Side-chain replacements in a minibinder designed against an actinomycete protein

The target was a dienelactone hydrolase domain-containing protein from Actinomycetes.

Target sequence: MGGTIEAAEVHHHGHGPANRRRRVVRTSAPLLVRHPAGRVRGAVLVLHGAAGLDEPVENCCRTLASCGYVTVAPLFYYETGGHTFGPDKADAAFAALALSDLEADLAGALDYLGARLGMPRHRVAAAGFGAAAHLAELAAVDLAAALGPEPPPWPGAPEFDPHAPDRLVLPAGPSASDDLVRFLDAASSP

Starting minibinder sequence: MSLEELYRKYAPPFAGNELLDFNIKHVAEEGDEVERDPSLSGAEKRRALRRLQKRARNAFRGAGVDPDDFPGLLEKLEELEERARR

The predicted pose of the binder on its target:
């Protein structure tokens, strides 16, 4: 089950000179999409953190897909030009991304799932690595997980509440993806 | 020659670099759309074309690809930006 880069049509607010009426800027945002081989159980937005779409994130996508979940992983650094950043640059690279652009990218990914893949919203979960846990909350889906290190505070973004219903926190490690699958499987009852 | 035609002519060197290919395809498609969009002022066209140039340069840099291996793209974008000044 190989991943493919698919396009989400997204609408960013303009970043030009100060202007009372901000124009919506259409752009094409890349999504790494993986399809399960068999029956589709649901979908997961897999949201990379500051390090980018690195091996832990890609492994999470592969594991979920092997267990029947379509995975959609936005490549948030697509306008920055890189895939990954090392620990000396990652935080600055992520902080340079505008939250409003990230909200639009998430909306585009959700629209791709709904309009292109026919995935109903209640069958979509989100999993965010590090700071992207805040983005998992922004996705406004029923089930969300925070993976890896505790997300740092992000002014203007919603807080990921590890104690809220239908939320899961998973430390980094080789079993995190399997634990995520168990969470998704158990929650599929309602 | 349009940006989309330049993309199609030179796309084979991007084999195996899916993110670079995605970004350059978008730049080419959007660049042609901006050029022909009558609802955009000259200033709006220039800003959009500058943004596309930056995206292309960032994509080449992120992929470790010399922009000169894709002749004509950045030059065409710069030409379109200059024409929008009129």
């Amino acid at each position: 089950m190989g991943g493919t880069i698919e396009a989400a049509e997204v609408h960013h607010h303009g970043h030009g000179p100060a202007n009372r009426r901000r124009r919506v800027v259409r752009t094409s945002a890349p999504l790494l999409v993986r399809h399960p081989a068999g029956r589709v159980r649901g979908a997961v937005l897999v949201l990379h953190g500051a390090a980018g779409l690195d091996e832990p994130v890609e492994n999470c996508c592969r594991t979920l897909a092997s267990c029947g979940y379509v995975t959609v992983a936005p490549l948030f650094y697509y306008e920055t030009g890189g895939h990954t950043f090392g620990p000396d640059k990652a935080d600055a690279a992520f902080a340079a991304l505008a939250l409003s652009d990230l909200e639009a990218d998430l909306a585009g990914a959700l629209d791709y799932l709904g309009a292109r893949l026919g995935m109903p919203r209640h069958r979509v979960a989100a999993a965010g690595f590090g700071a992207a846990a805040h983005l998992a909350e922004l996705a406004a889906v029923d089930l969300a997980a925070a993976l890896g290190p505790e997300p740092p505070p992000w002014p203007g973004a919603p807080e990921f509440d590890p104690h809220a219903p239908d939320r899961l926190v998973l430390p980094a490690g080789p079993s995190a993806s399997d634990d995520l699958v168990r969470f998704l499987d158990a929650a599929s009852s309602p | 020659m349009s940006l989309e035609e330049l993309y199609r002519k030179y796309a084979p060197p991007f084999a195996g670099n899916e993110l670079l290919d995605f970004n350059i395809k978008h730049v080419a498609e959007e660049g042609d759309e901006v050029e022909r969009d009558p609802s955009l002022s000259g200033a709006e066209k220039r800003r959009a074309l500058r943004r596309l140039q930056k995206r292309a340069r960032n994509a080449f840099r992120g992929a470790g690809v010399d922009p000169d291996d894709f002749p004509g793209l950045l030059e065409k974008l710069e030409e379109l930006e200059e024409r929008a000044r009129r």

All structures and effects described here are model predictions, plausible but not verified by measurement.

The first mutant carried N23->Q in the binder's second helix and, on this prediction, would bind more strongly. N23 had only grazed target Y78, whereas glutamine packed against it and hydrogen-bonded to its backbone, probably owing to the extra methylene. Binder E30 also took over from H26 in contacting target T27. This mutant became the incumbent.

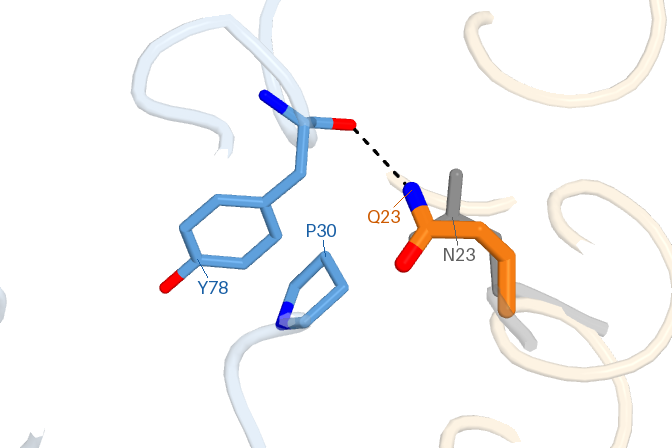
N23->Q beside target P30 and Y78, with the old side chain gray, the new one orange and target residues blue. Dashes in these pictures mark polar contacts in a single prediction; the description keeps to bonds found in a majority of the models.

For predicted binding, E30->Q together with N58->F was very harmful. Binder E30 had hydrogen-bonded to T27 and S28 on a target strand, while N58, in the third helix, had bonded to the backbone of target E79 and rested against T80. The mutant could not be placed reliably. Phenylalanine cannot supply that bond, but the loss could not be assigned to either replacement alone.

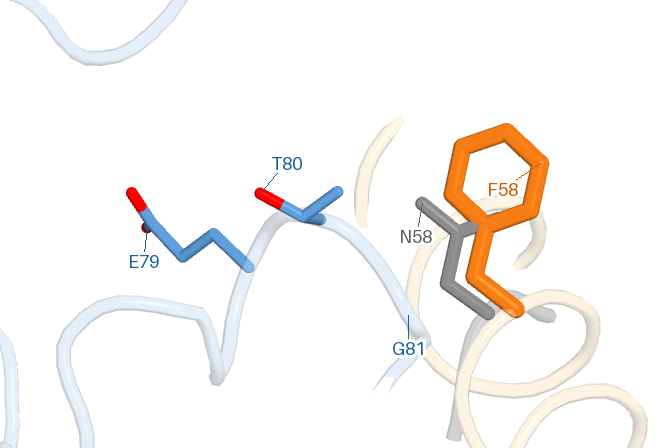
N58->F with target E79, T80 and G81.

The R55->Y mutant showed a large loss in predicted binding relative to the incumbent. From the third helix, R55 had hydrogen-bonded to target T27 and the S28 backbone while lying against Y78 and E79, bridging a strand and a helix. No dependable complex emerged with tyrosine, whose rigid ring presumably could not imitate a flexible chain tipped with hydrogen-bond donors.

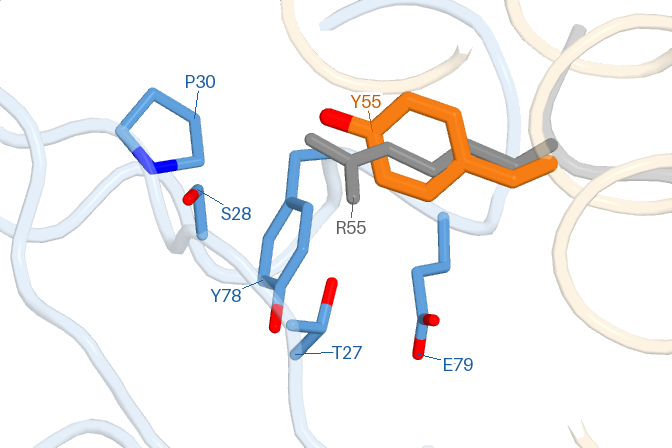
R55->Y with target T27, S28, P30, Y78 and E79.

L19->F, when placed in the incumbent, left modelled binding about where it was. This second-helix leucine had nestled among target I5, P30, L75 and H83. Phenylalanine exchanged L75 for Y78 and kept the rest, suggesting that this largely nonpolar patch accepted either bulky hydrophobe. Leucine was retained.

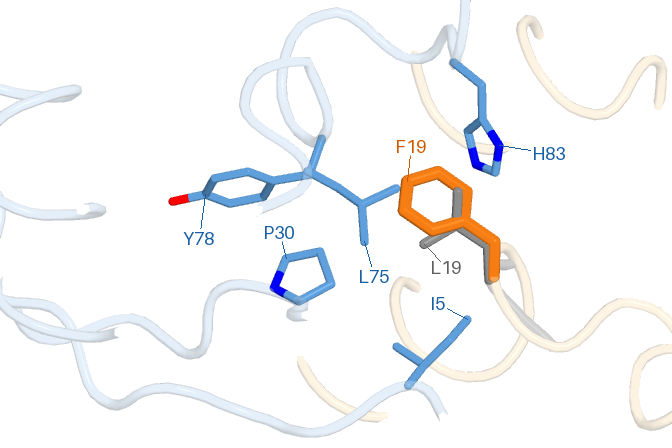
L19->F with target I5, P30, L75, Y78 and H83.

Combining L19->S with E44->P would, by prediction, make binding much weaker. The binding arrangement became uncertain. Serine was probably too small and polar for the patch that L19 had covered. E44 had only brushed target R22 and R23, but proline there could have disturbed the third helix, so either replacement might have been responsible.

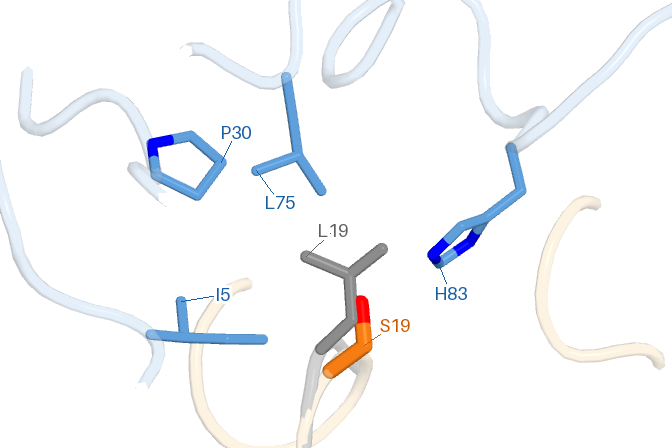
L19->S, laid onto the earlier design's pose, with target I5, P30, L75 and H83.

R55->H was highly detrimental to computed binding and yielded no trustworthy complex. Histidine can form hydrogen bonds, but it is shorter than arginine and mostly uncharged, and it probably could not reach target T27 and S28 while covering Y78 and E79.

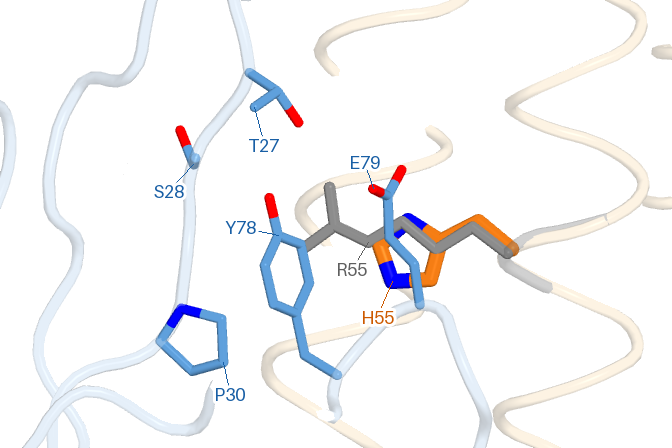
R55->H, laid onto the earlier design's pose, with target T27, S28, P30, Y78 and E79.

For E18->I, in the second helix, the predicted result was weaker binding than the incumbent's. Glutamate had both packed against target I5 and hydrogen-bonded to its backbone. Isoleucine preserved only the packing, and a bond from the backbone of binder S39 to target R23 also disappeared. A nonpolar neighbor was evidently not reason enough to use a nonpolar side chain.

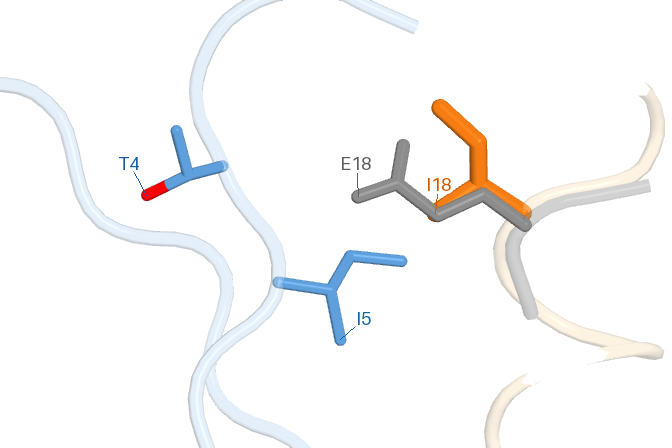
E18->I with target T4 and I5.

Introducing H26->N shifted predicted binding sharply for the worse. H26, on the second helix, had rested against target S28, and without it the model found no convincing placement. The ring may have provided a fit that the smaller amide could not, although so modest a contact hardly explained the size of the effect.

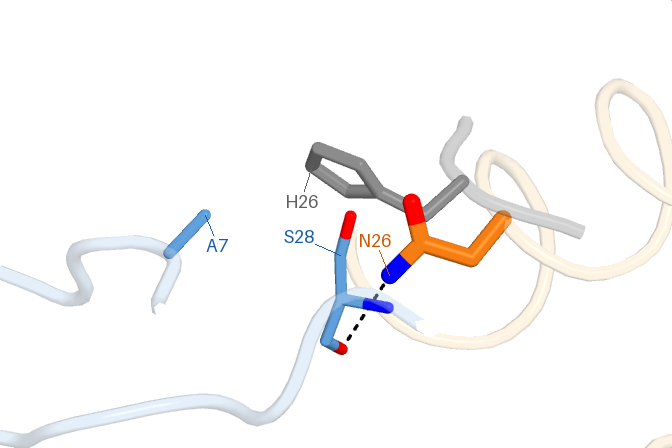
H26->N with target A7 and S28.

On this prediction, L19->P would weaken binding greatly. No reliable complex was obtained. Proline offers less nonpolar reach than leucine or phenylalanine and lacks the backbone hydrogen used in helical bonding, so it may have both uncovered target I5, P30, L75 and H83 and distorted the second helix.

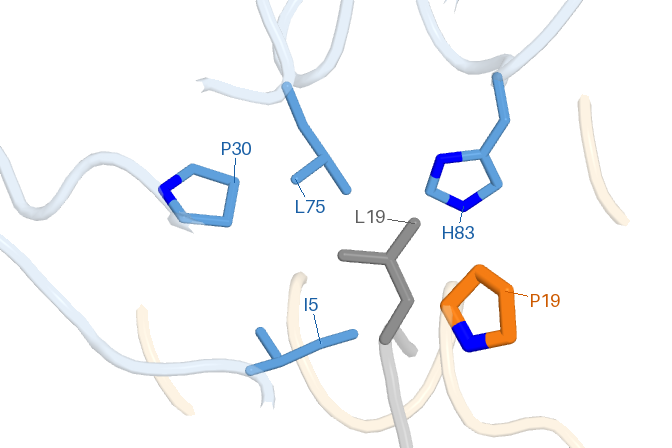
L19->P with target I5, P30, L75 and H83.

R47->V, in the third helix, was highly beneficial to predicted binding. The binder's arginine had pressed against target R22, bringing like charges together. Valine made no persistent contact with the target in this mutant, so the gain most plausibly came from relieving repulsion. This became the incumbent, with Q23 carried forward.

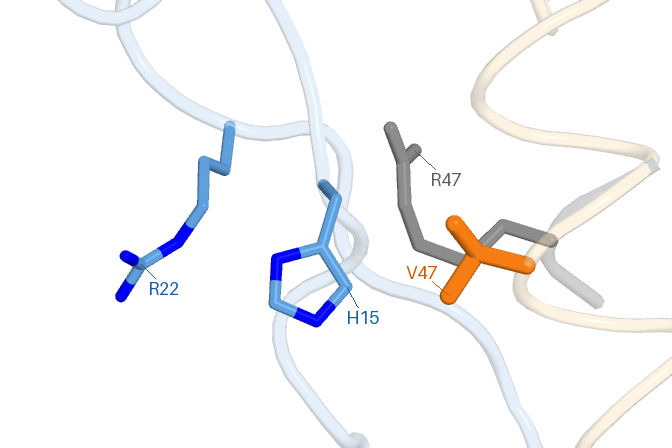
R47->V with target H15 and R22.

The E18->Q mutant fell far below the new incumbent in modelled binding. Here E18 had simply packed against target I5, and glutamine kept that contact while adding a hydrogen bond to the I5 backbone. Elsewhere, however, binder R51 lost its salt bridge to target D101, and both R51 and R55 lost their packing against target E79. The local contacts did not explain the outcome, and the extra bond did not offset whatever was lost.

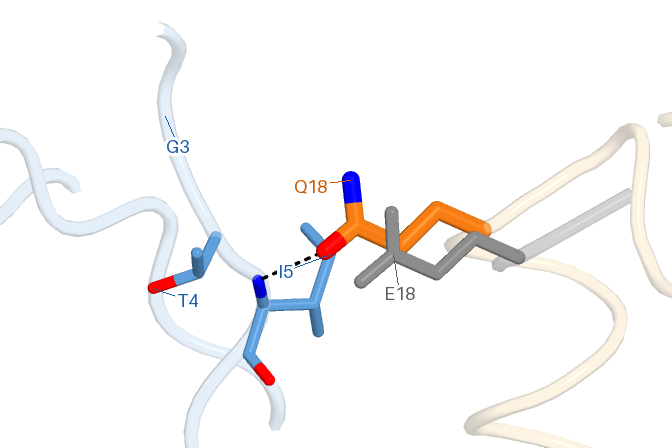
E18->Q with target G3, T4 and I5.

E18->W and E30->Q, placed together in the incumbent, moved predicted binding in a strongly unfavorable direction. Tryptophan spread over target M1, I5 and H83, while binder L19 left target I5 and P30 for G82 and binder F22 lost target E6. Q30 gave up the glutamate's bonds to target T27 and S28 for one to the R26 backbone. The bulky ring may have displaced its neighbors, but the two replacements were not separated.

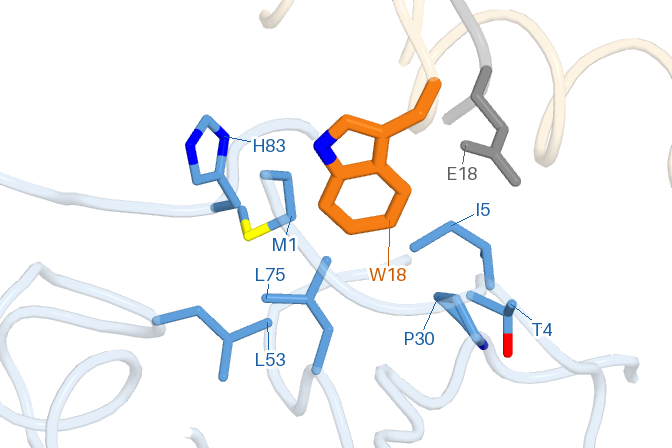
E18->W with target M1, T4, I5, P30, L53, L75 and H83.

According to the model, R55->N would make binding far weaker. As with tyrosine and histidine, the binder had no well-defined position on the target. Spanning from target T27 and S28 to Y78 and E79 seemed to require arginine's length, charge and hydrogen-bond donors, in some combination.

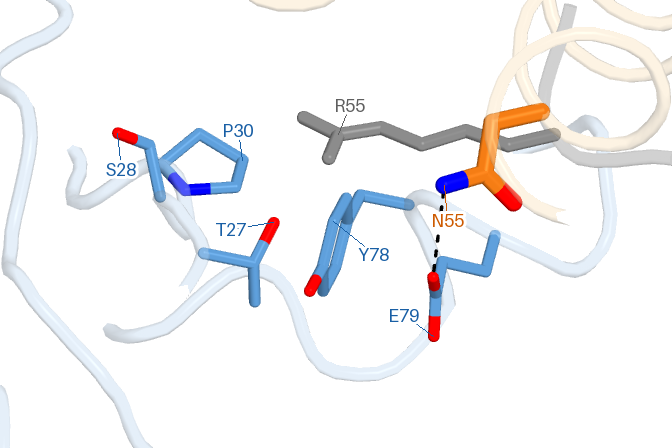
R55->N with target T27, S28, P30, Y78 and E79.

E18->I, repeated in the incumbent containing V47, was very damaging to predicted binding, more so than before. Isoleucine packed against target I5 as glutamate had, and binder R51 lost its contact with target E79. Every replacement at position 18 had removed a negative charge, which may have mattered, although no salt-bridge partner for E18 was seen.

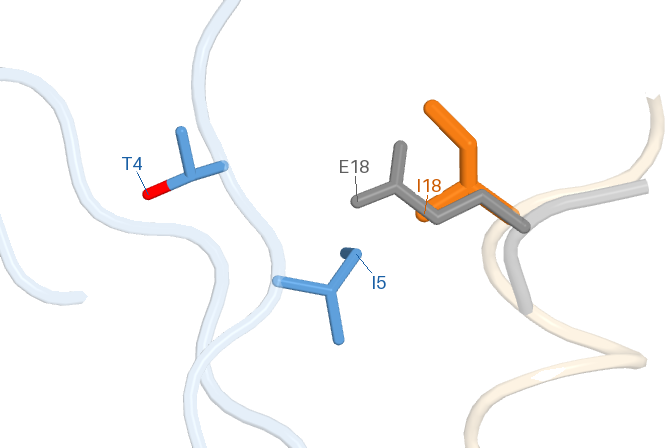
E18->I with target T4 and I5.

The mutant combining E35->A and G62->D gave a predicted gain in binding over the incumbent. Position 35, in the second helix, had no lasting target contact before or after. In the third helix, G62 had scarcely reached target G82, whereas aspartate packed against G81 and hydrogen-bonded to the G82 backbone. Binder N58 also gained contact with target G81, while R61 lost its bond to the target's T80 backbone. The exposed backbone of this glycine loop plausibly suited a short polar side chain, but neither replacement was tested alone. Both were kept.

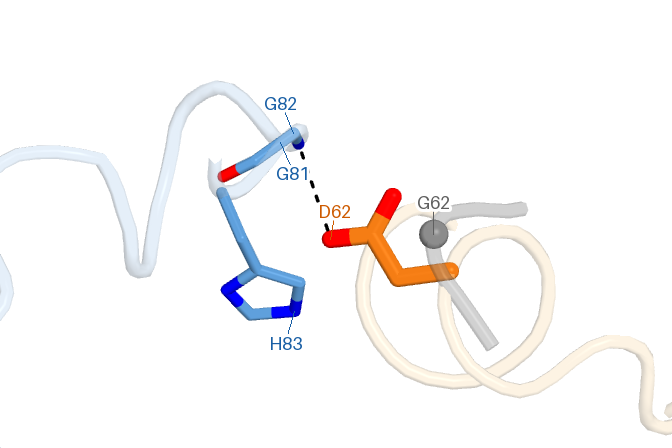
G62->D with target G81, G82 and H83.

This mutant, carrying N23->Q, E35->A, R47->V and G62->D, was the best overall, with a confidently modelled interface and far better predicted binding than the starting design.

Final sequence: MSLEELYRKYAPPFAGNELLDFQIKHVAEEGDEVARDPSLSGAEKRVALRRLQKRARNAFRDAGVDPDDFPGLLEKLEELEERARR

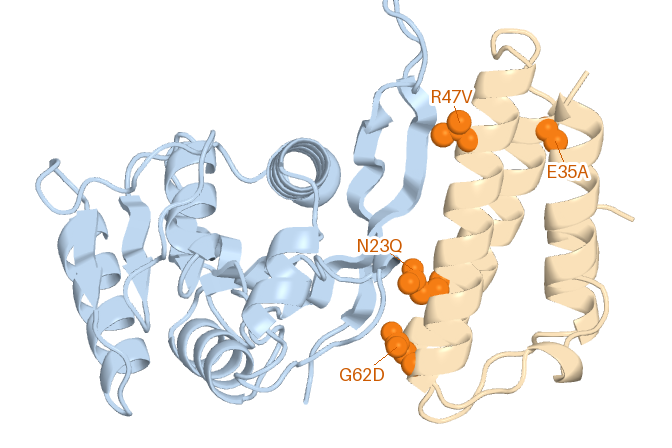
The final complex, with the target pale blue, the binder pale orange and side chains differing from the start as orange spheres.

Taken together, the predictions favored nonpolar cover for the target surface around I5, P30 and L75, supplied by leucine or phenylalanine at binder position 19 and by F22, which was never varied. Around this patch they favored polar side chains able to reach the target backbone: glutamine at 23 for Y78, arginine at 55 for T27 and S28 and, less certainly, E30 for the same strand and N58 and D62 for the stretch from E79 to G82. Glutamate at 18 and histidine at 26 were preferred to the alternatives tried. Untested salt bridges joined binder E33 to target R26, and binder R51 to target E79 and D101. The predictions argued against proline at 19, against giving up R55 or E18, and against a positive charge at 47, where a small neutral side chain better suited the neighborhood of target R22.